The target is a ParB/Sulfiredoxin domain-containing protein from the Terrabacteria group, or possibly one domain of it: MTDKNDKNAGSADEPGPVKWKTDPDKHDYPAAANYLSLIASPADAQNLADKLKQAEIEYFKAKDILRASRLHLLAMDNPHVRIDLVKVATGVALSPVLLVRGNIKAGLPAQIADGYHRVCASYHVSENTDIPARVIDL

The starting design is a 69-residue minibinder: DFDFFDDDDDDDDEDVKELIRLIKKVEGVNTKDAKKILRLFKRLEKRMGIPREEFIESQKKSLRRQLLQ

Modelled complex:
Amino acid sequence: MTDKNDKNAGSADEPGPVKWKTDPDKHDYPAAANYLSLIASPADAQNLADKLKQAEIEYFKAKDILRASRLHLLAMDNPHVRIDLVKVATGVALSPVLLVRGNIKAGLPAQIADGYHRVCASYHVSENTDIPARVIDL
Amino acid sequence: DFDFFDDDDDDDDEDVKELIRLIKKVEGVNTKDAKKILRLFKRLEKRMGIPREEFIESQKKSLRRQLLQ
Repeated sequence: MTDKNDKNAGSADEPGPVKWKTDPDKHDYPAAANYLSLIASPADAQNLADKLKQAEIEYFKAKDILRASRLHLLAMDNPHVRIDLVKVATGVALSPVLLVRGNIKAGLPAQIADGYHRVCASYHVSENTDIPARVIDL
Repeated sequence: DFDFFDDDDDDDDEDVKELIRLIKKVEGVNTKDAKKILRLFKRLEKRMGIPREEFIESQKKSLRRQLLQ
């Protein structure tokens, strides 16, 4: 069976696909470290950011990232979400997302260390958008 | 396979003309790219059931806010 049998649903209102860079931007790792330093020690935050540089890319749906992170969908008029939607509209690739896995037993949600607005923009395109992410465990 | 749905209806619309002008100013893009941006936002908000007038006012408000920052 080929994947072609599922393309039957390509209706007239389908927005274009989100394009993704192969690797996160260099500035994304310091941004992730800055965010993580609010919820871990600065040394631990830097260690996590360094691990993210070495992590493999995995794909997750936009809706699953938001749900696992317990984060709200930011509206399309949010200035940063709008910037990412403009990139989508004009064919500019987005940077992969940086994630820290949660822990169900500890009650810890996933963390979007970098890319929350890109997840929201992708969700507006389709809640099922496959998002490349570098993911680490604590 | 360009999908120019509603393009003919929008050419003379003063609200659409204003939106294109604002998008060009905010994003620093040409008319062609401004139309692509507007088309995407129109499709996404239409899927959410947002009435045309509410869509237009929401977009103007957002773009004007961006020009002020």

The site on the target includes a helical stretch bearing Pro79, Arg82, Leu85, Val86, Val88, Ala89 and Thr90, preceded by the loop residues Met76 and Asp77. His124 and Val125 on another helix, the adjoining Ser126 and the loop from Ala12 to Pro15 complete it. All structures and binding effects described here are computed, not measured. Each variant is built on and compared with the template, meaning the best design so far.

Q: Glu27, in the binder's second helix, rests against target Val86. Does the Glu27→Asn variant bind worse than the starting design?

A: No, it is predicted to bind better, and it becomes the template. Asn27 still meets Val86, while binder Leu40 gains contact with target Leu85 and binder Arg43 with target Pro15. A shorter, neutral side chain may sit more comfortably than a carboxylate beside the nonpolar valine.

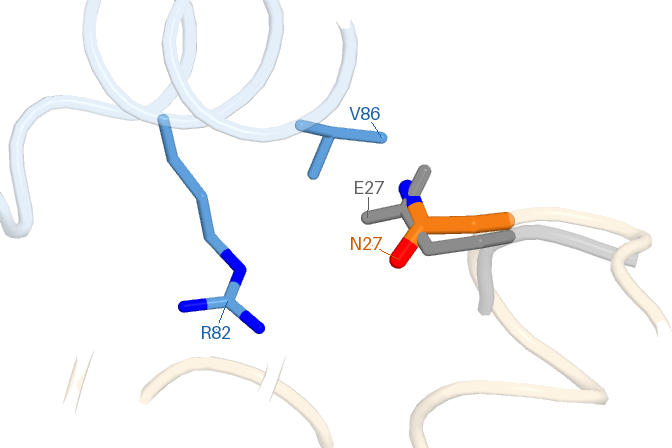
Glu27→Asn beside target Arg82 and Val86, with the old side chain gray, the new one orange and target residues blue. The close-ups each come from a single predicted structure, whose polar contacts are dashed; only those that persist from model to model count as bonds in the text.

Q: Gln59, in the binder's fourth helix, hydrogen-bonds to target Arg82. Does Gln59→Lys leave binding intact?

A: No, it impairs predicted binding, so Gln59 stays. The lysine puts a positive charge near Arg82, the binder shifts, and its Leu63 loses contact with that arginine. Trading a hydrogen bond for charge repulsion is the likely cost.

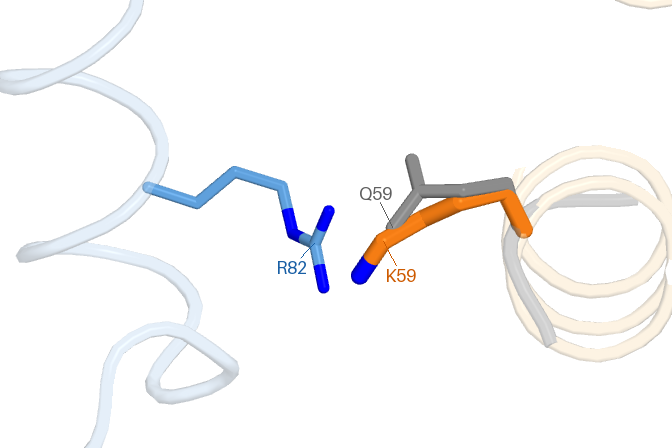
Gln59→Lys near target Arg82, with the old binder laid onto the new pose.

Q: Ile23, in the binder's second helix, only grazes target Arg82. What's the likely effect of Ile23→Arg?

A: A large loss in binding is predicted. The binder moves, leaving Arg23 just brushing target Val86. Binder Asn27 parts from Val86, and binder Gln59 and Leu63 both let go of Arg82. The isoleucine may help hold the binder's helices in place, a job poorly suited to a long, charged side chain.

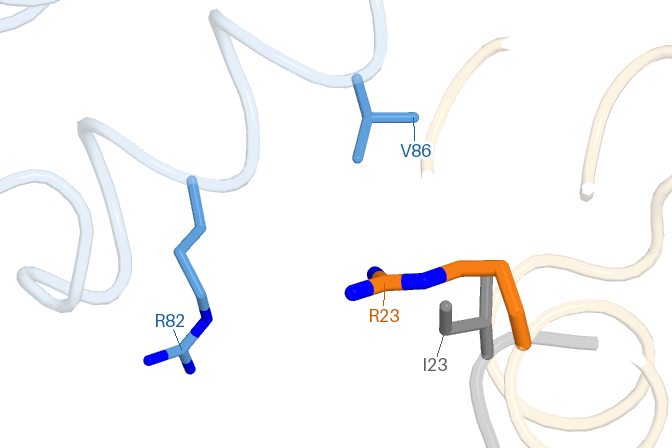
Ile23→Arg with target Arg82 and Val86.

Q: Leu44, in the binder's third helix, nestles against target Met76 and His124. Is the Leu44→Tyr variant worse at binding than the template?

A: Yes, far worse in the prediction. The variant cannot be placed reliably on the target, so its contacts are unknown. Tyrosine's rigid ring and hydroxyl are plausibly too much for the space leucine fills.

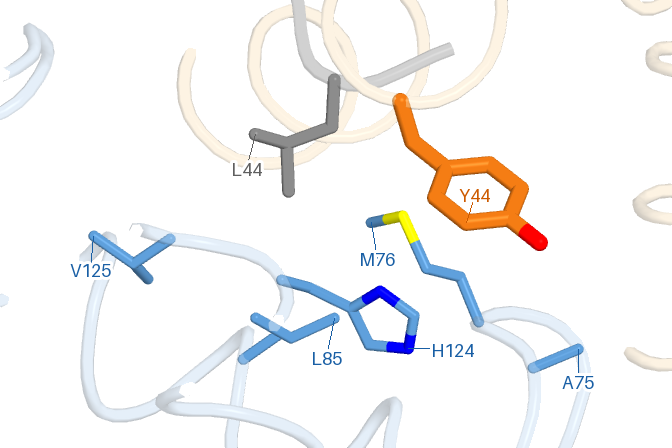
Leu44→Tyr among target Ala75, Met76, Leu85, His124 and Val125.

Q: Does Leu44→Asp, replacing that same leucine against target Met76 and His124, leave binding intact?

A: No, computed binding is severely impaired. Again no dependable arrangement emerges. Aspartate probably fails because it removes hydrophobic surface and puts a charge where water has little access.

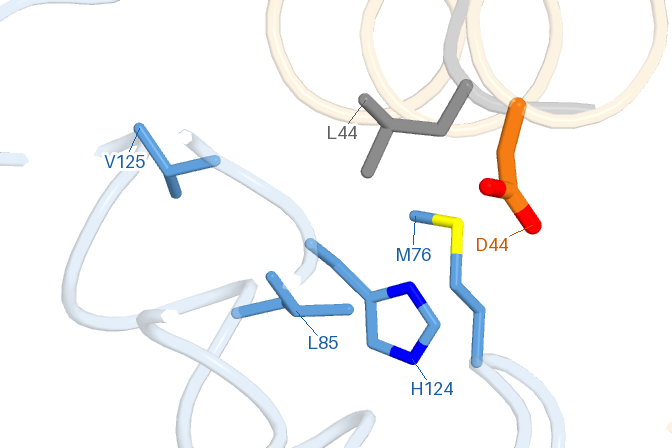
Leu44→Asp among target Met76, Leu85, His124 and Val125.

Q: Met48, a turn further along the binder's third helix, lies against target Met76. What's the likely effect of Met48→Tyr?

A: No real change is expected, and the template keeps methionine. Tyr48 leans on target His124 and hydrogen-bonds to it, while binder Leu44 picks up target Leu85. Added contacts do not necessarily make a better design.

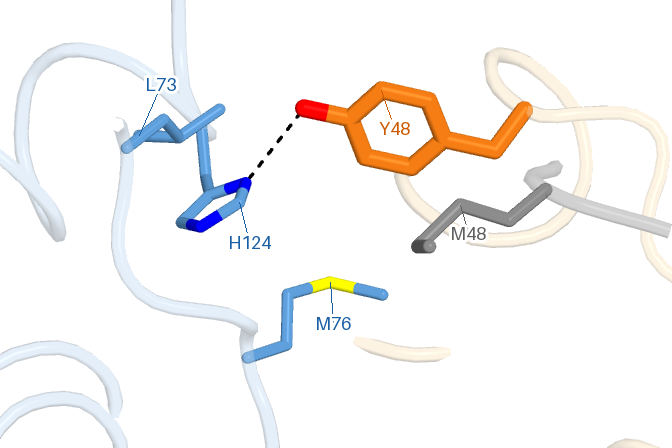
Met48→Tyr with target Leu73, Met76 and His124.

Q: Leu44→Val shortens the binder side chain that touches target Met76 and His124. Does this variant bind worse than the template?

A: Yes, it is modelled as worse, so Leu44 stays. Valine reaches both of the same residues, and binder Phe41 gains contact with Met76. Its hydrophobic character may explain why it suffers less than tyrosine or aspartate, but it probably fills the space less well than leucine.

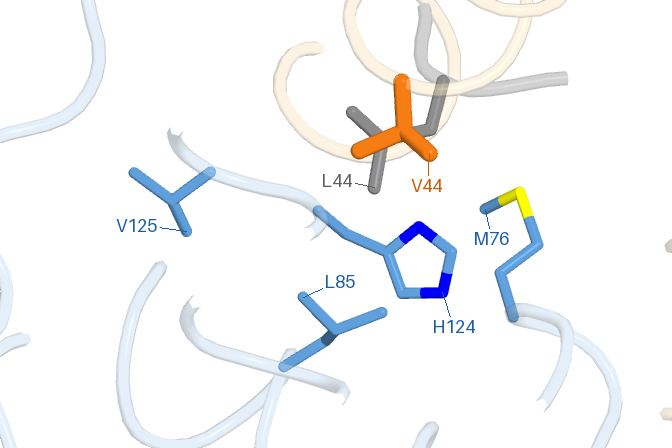
Leu44→Val among target Met76, Leu85, His124 and Val125.

Q: Asp8, in the binder's acidic opening loop, has no lasting contact with the target. Does Asp8→Ala leave binding intact?

A: Yes, predicted binding is essentially untouched, and the substitution is not carried forward. Alanine finds no steady partner either, suggesting that this one charge matters little to the interface.

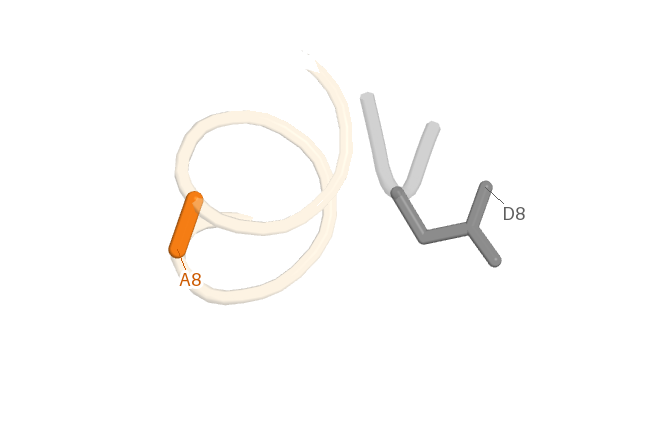
Asp8→Ala, with the old binder laid onto the new pose and no target residue near enough to draw.

Q: The template's Asn27 sits against target Val86. What's the likely effect of Asn27→Val?

A: The prediction is a large loss in binding, with no trustworthy placement of the binder. Pairing two valines sounds attractive, but this position seems to prefer a neutral polar group to either a charged or a branched nonpolar one, perhaps because target Arg82 is also nearby.

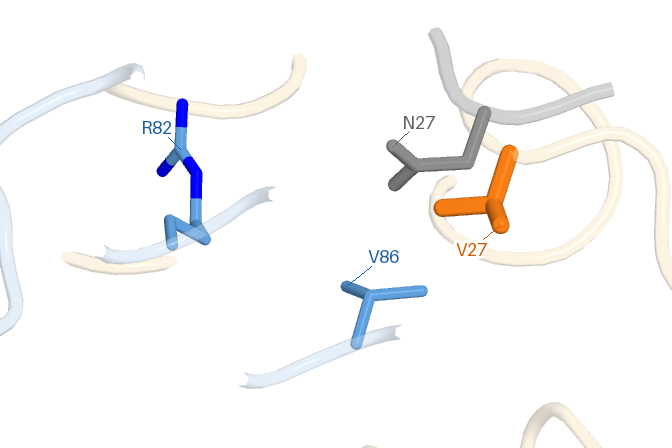
Asn27→Val beside target Arg82 and Val86.

Q: Ile37, in the binder's third helix, touches target Val86, Ala89 and Thr90. Is the Ile37→Val variant worse at binding than the template?

A: No, it is computed to be better, and Val37 joins Asn27 in the template. Valine keeps Val86 and Ala89 but gives up Thr90. Elsewhere, binder Phe41 meets target Met76, binder Ser58 hydrogen-bonds to target Asp77, and binder Gln59 bonds to the Met76 backbone. Trimming one carbon may let the neighboring surfaces settle closer together.

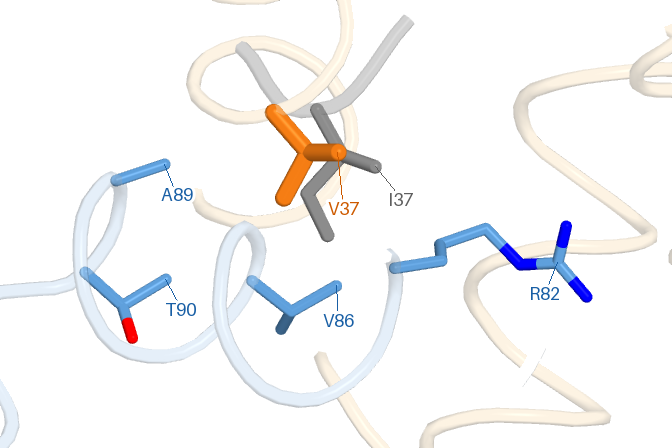
Ile37→Val with target Arg82, Val86, Ala89 and Thr90.

Q: Arg47, in the binder's third helix, hydrogen-bonds to the backbone of target His124 and Val125. Does Arg47→Lys leave binding intact?

A: Yes, modelled binding is about the same, and the template retains arginine. Lysine keeps the bond to Val125 and exchanges the one to His124 for a salt bridge with target Glu14. Either long, positively charged hydrogen-bond donor appears to serve.

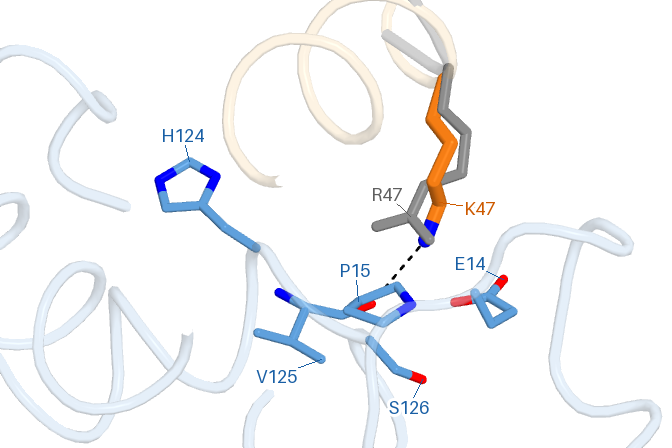
Arg47→Lys with target Glu14, Pro15, His124, Val125 and Ser126.

Q: Val29, in the loop between the binder's second and third helices, makes only glancing contact with target Val86. What's the likely effect of Val29→Arg?

A: Binding is expected to fall sharply. No convincing complex is obtained, and so faint an original contact does not explain why. The valine may support the turn between the helices in a way arginine cannot.

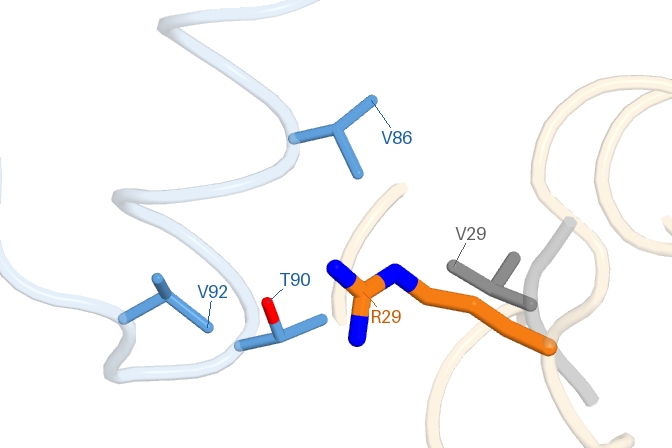
Val29→Arg near target Val86, Thr90 and Val92.

Q: Phe41, in the binder's third helix, presses against target Met76, Arg82 and Leu85. Does the Phe41→Gln variant bind worse than the template?

A: Yes, it is predicted to be worse. Glutamine merely skims Met76 and Arg82. Binder Ser58 and Gln59 lose their hold on the target's Met76–Asp77 loop, although binder Gln66 gains target Pro79. A flexible amide probably cannot replace the ring's broad nonpolar face.

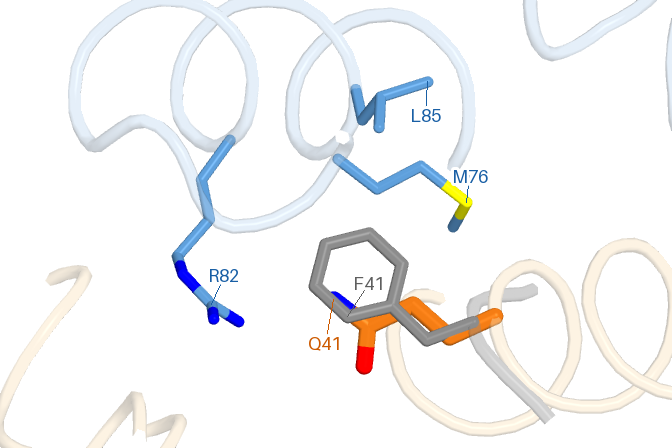
Phe41→Gln with target Met76, Arg82 and Leu85.

Q: Asp33, early in the binder's third helix, rests on target Thr90. Does Asp33→Ile leave binding intact?

A: No, it greatly impairs computed binding. Isoleucine still touches Thr90, and binder Gln66 reaches target Pro79, but binder Val37 leaves target Ala89, and binder Ser58 and Gln59 lose their hydrogen bonds to the target's Met76–Asp77 loop. These changes hardly explain the size of the drop. Aspartate often stabilizes the start of a helix and may do so here.

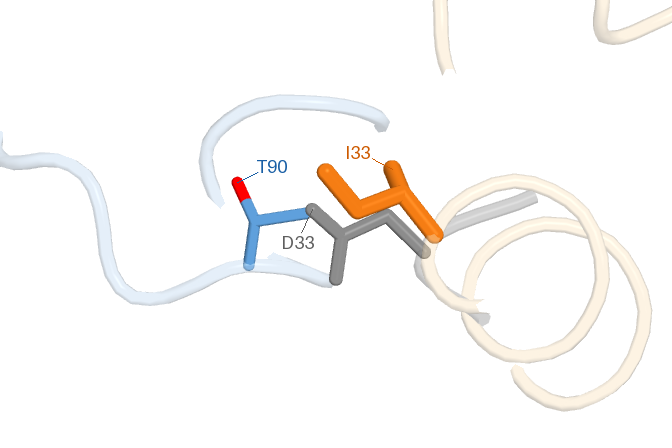
Asp33→Ile beside target Thr90.

Q: What's the likely effect of Arg47→Ile, which replaces the binder arginine bonded to the backbone of target His124 and Val125?

A: A loss in binding is predicted. Ile47 has no stable partner on the target. Binder Val37 leaves target Ala89, and binder Ser58 and Gln59 lose their bonds to the target's Met76–Asp77 loop, though binder Gln66 bonds to the Asp77 backbone and touches target Pro79. Since lysine is tolerated, reach and a positively charged donor are probably what isoleucine lacks.

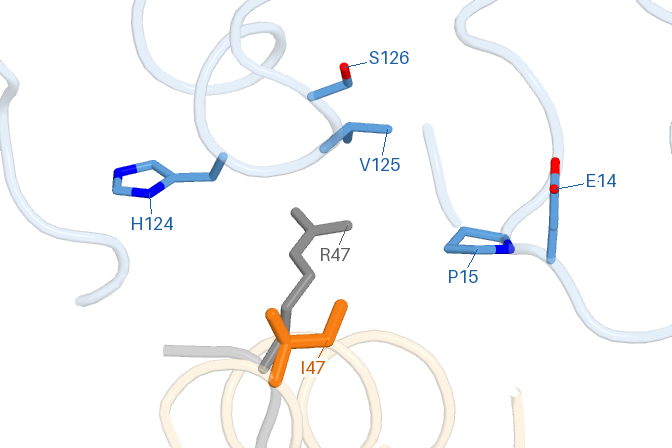
Arg47→Ile with target Glu14, Pro15, His124, Val125 and Ser126.

Q: The template's Gln59 now hydrogen-bonds to target Arg82 and the backbone of target Met76, and lies against target Asp77. Is the Gln59→Leu variant worse at binding?

A: Yes, it is modelled as far worse, and its position on the target is uncertain. Leucine is similar in size, but its side chain makes no hydrogen bonds. Together with the lysine result, this suggests a need for an uncharged polar group.

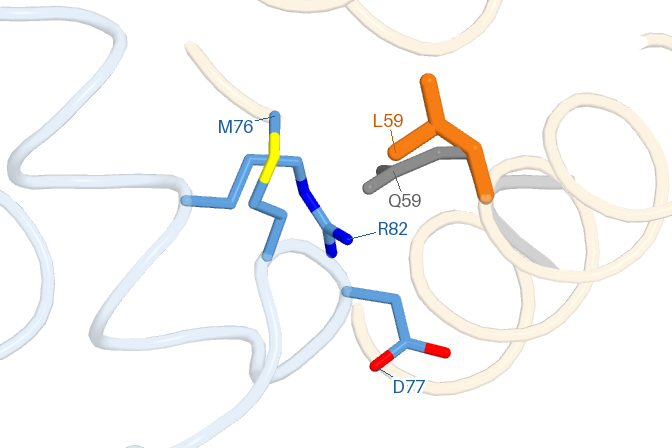
Gln59→Leu with target Met76, Asp77 and Arg82, the variant laid onto the earlier design's pose.

Q: The template's Met48 now only brushes target Met76 and His124. Does Met48→Lys leave binding intact?

A: Yes, and it improves predicted binding, so Lys48 enters the template. Lysine touches the same pair just as lightly. Binder Asn27 gains a hydrogen bond to target Arg82 and binder Gln66 meets target Pro79, while binder Val37 leaves target Ala89 and binder Ser58 and Gln59 lose their bonds to the target's Met76–Asp77 loop. This mixed exchange does not clearly explain the gain. Lysine may simply suit a partly exposed edge.

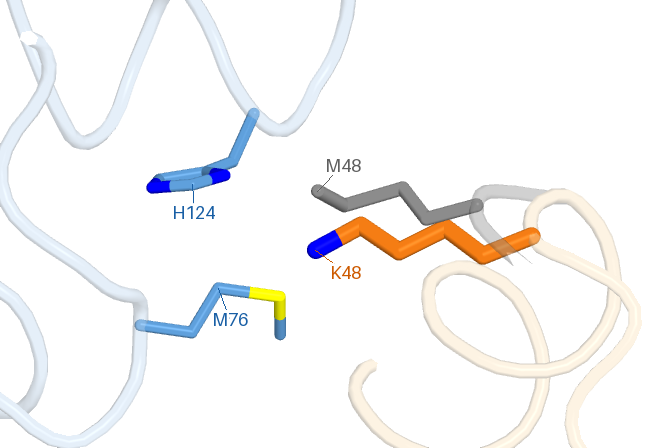
Met48→Lys near target Met76 and His124.

The best design overall carries Glu27→Asn, Ile37→Val and Met48→Lys, has a confidently modelled interface, and is predicted to bind far better than the start: DFDFFDDDDDDDDEDVKELIRLIKKVNGVNTKDAKKVLRLFKRLEKRKGIPREEFIESQKKSLRRQLLQ

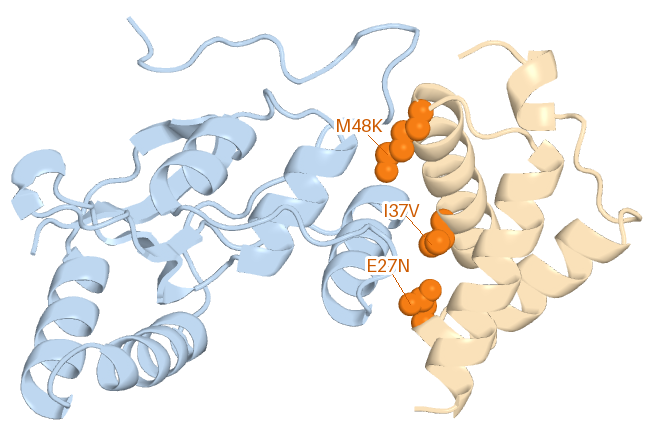
The final complex, with the target pale blue, the binder pale orange and the side chains that differ from the start as orange spheres.

For this target, the predictions favor a closely fitted hydrophobic face on the binder's third helix. Val37 supplies a small side chain against target Val86, and Phe41 a broad ring over target Met76, Arg82 and Leu85. Leu44 meets target Met76 and His124, where the larger, smaller and charged replacements all fare worse. Binder Leu40 covers target Leu85, Val88 and Ala89, though no variant tests it.

Around that face, they favor neutral amides at binder positions 27 and 59 to hydrogen-bond with target Arg82, and arginine or lysine at 47 to reach the target backbone at Val125. They also prefer aspartate at binder position 33, beside target Thr90, and lysine at 48. The remaining contacts are untested: binder Leu63 with target Arg82, binder Gln66 with target Asp77 and Pro79, and the backbone of binder Asp1 with target Asp13.

The predictions argue against a positive charge at binder position 59, next to target Arg82, and against nonpolar replacements at 27, 33, 47 and 59. They also disfavor arginine in place of binder Ile23 or Val29, both of which seem to matter much more than their light contact with the target suggests.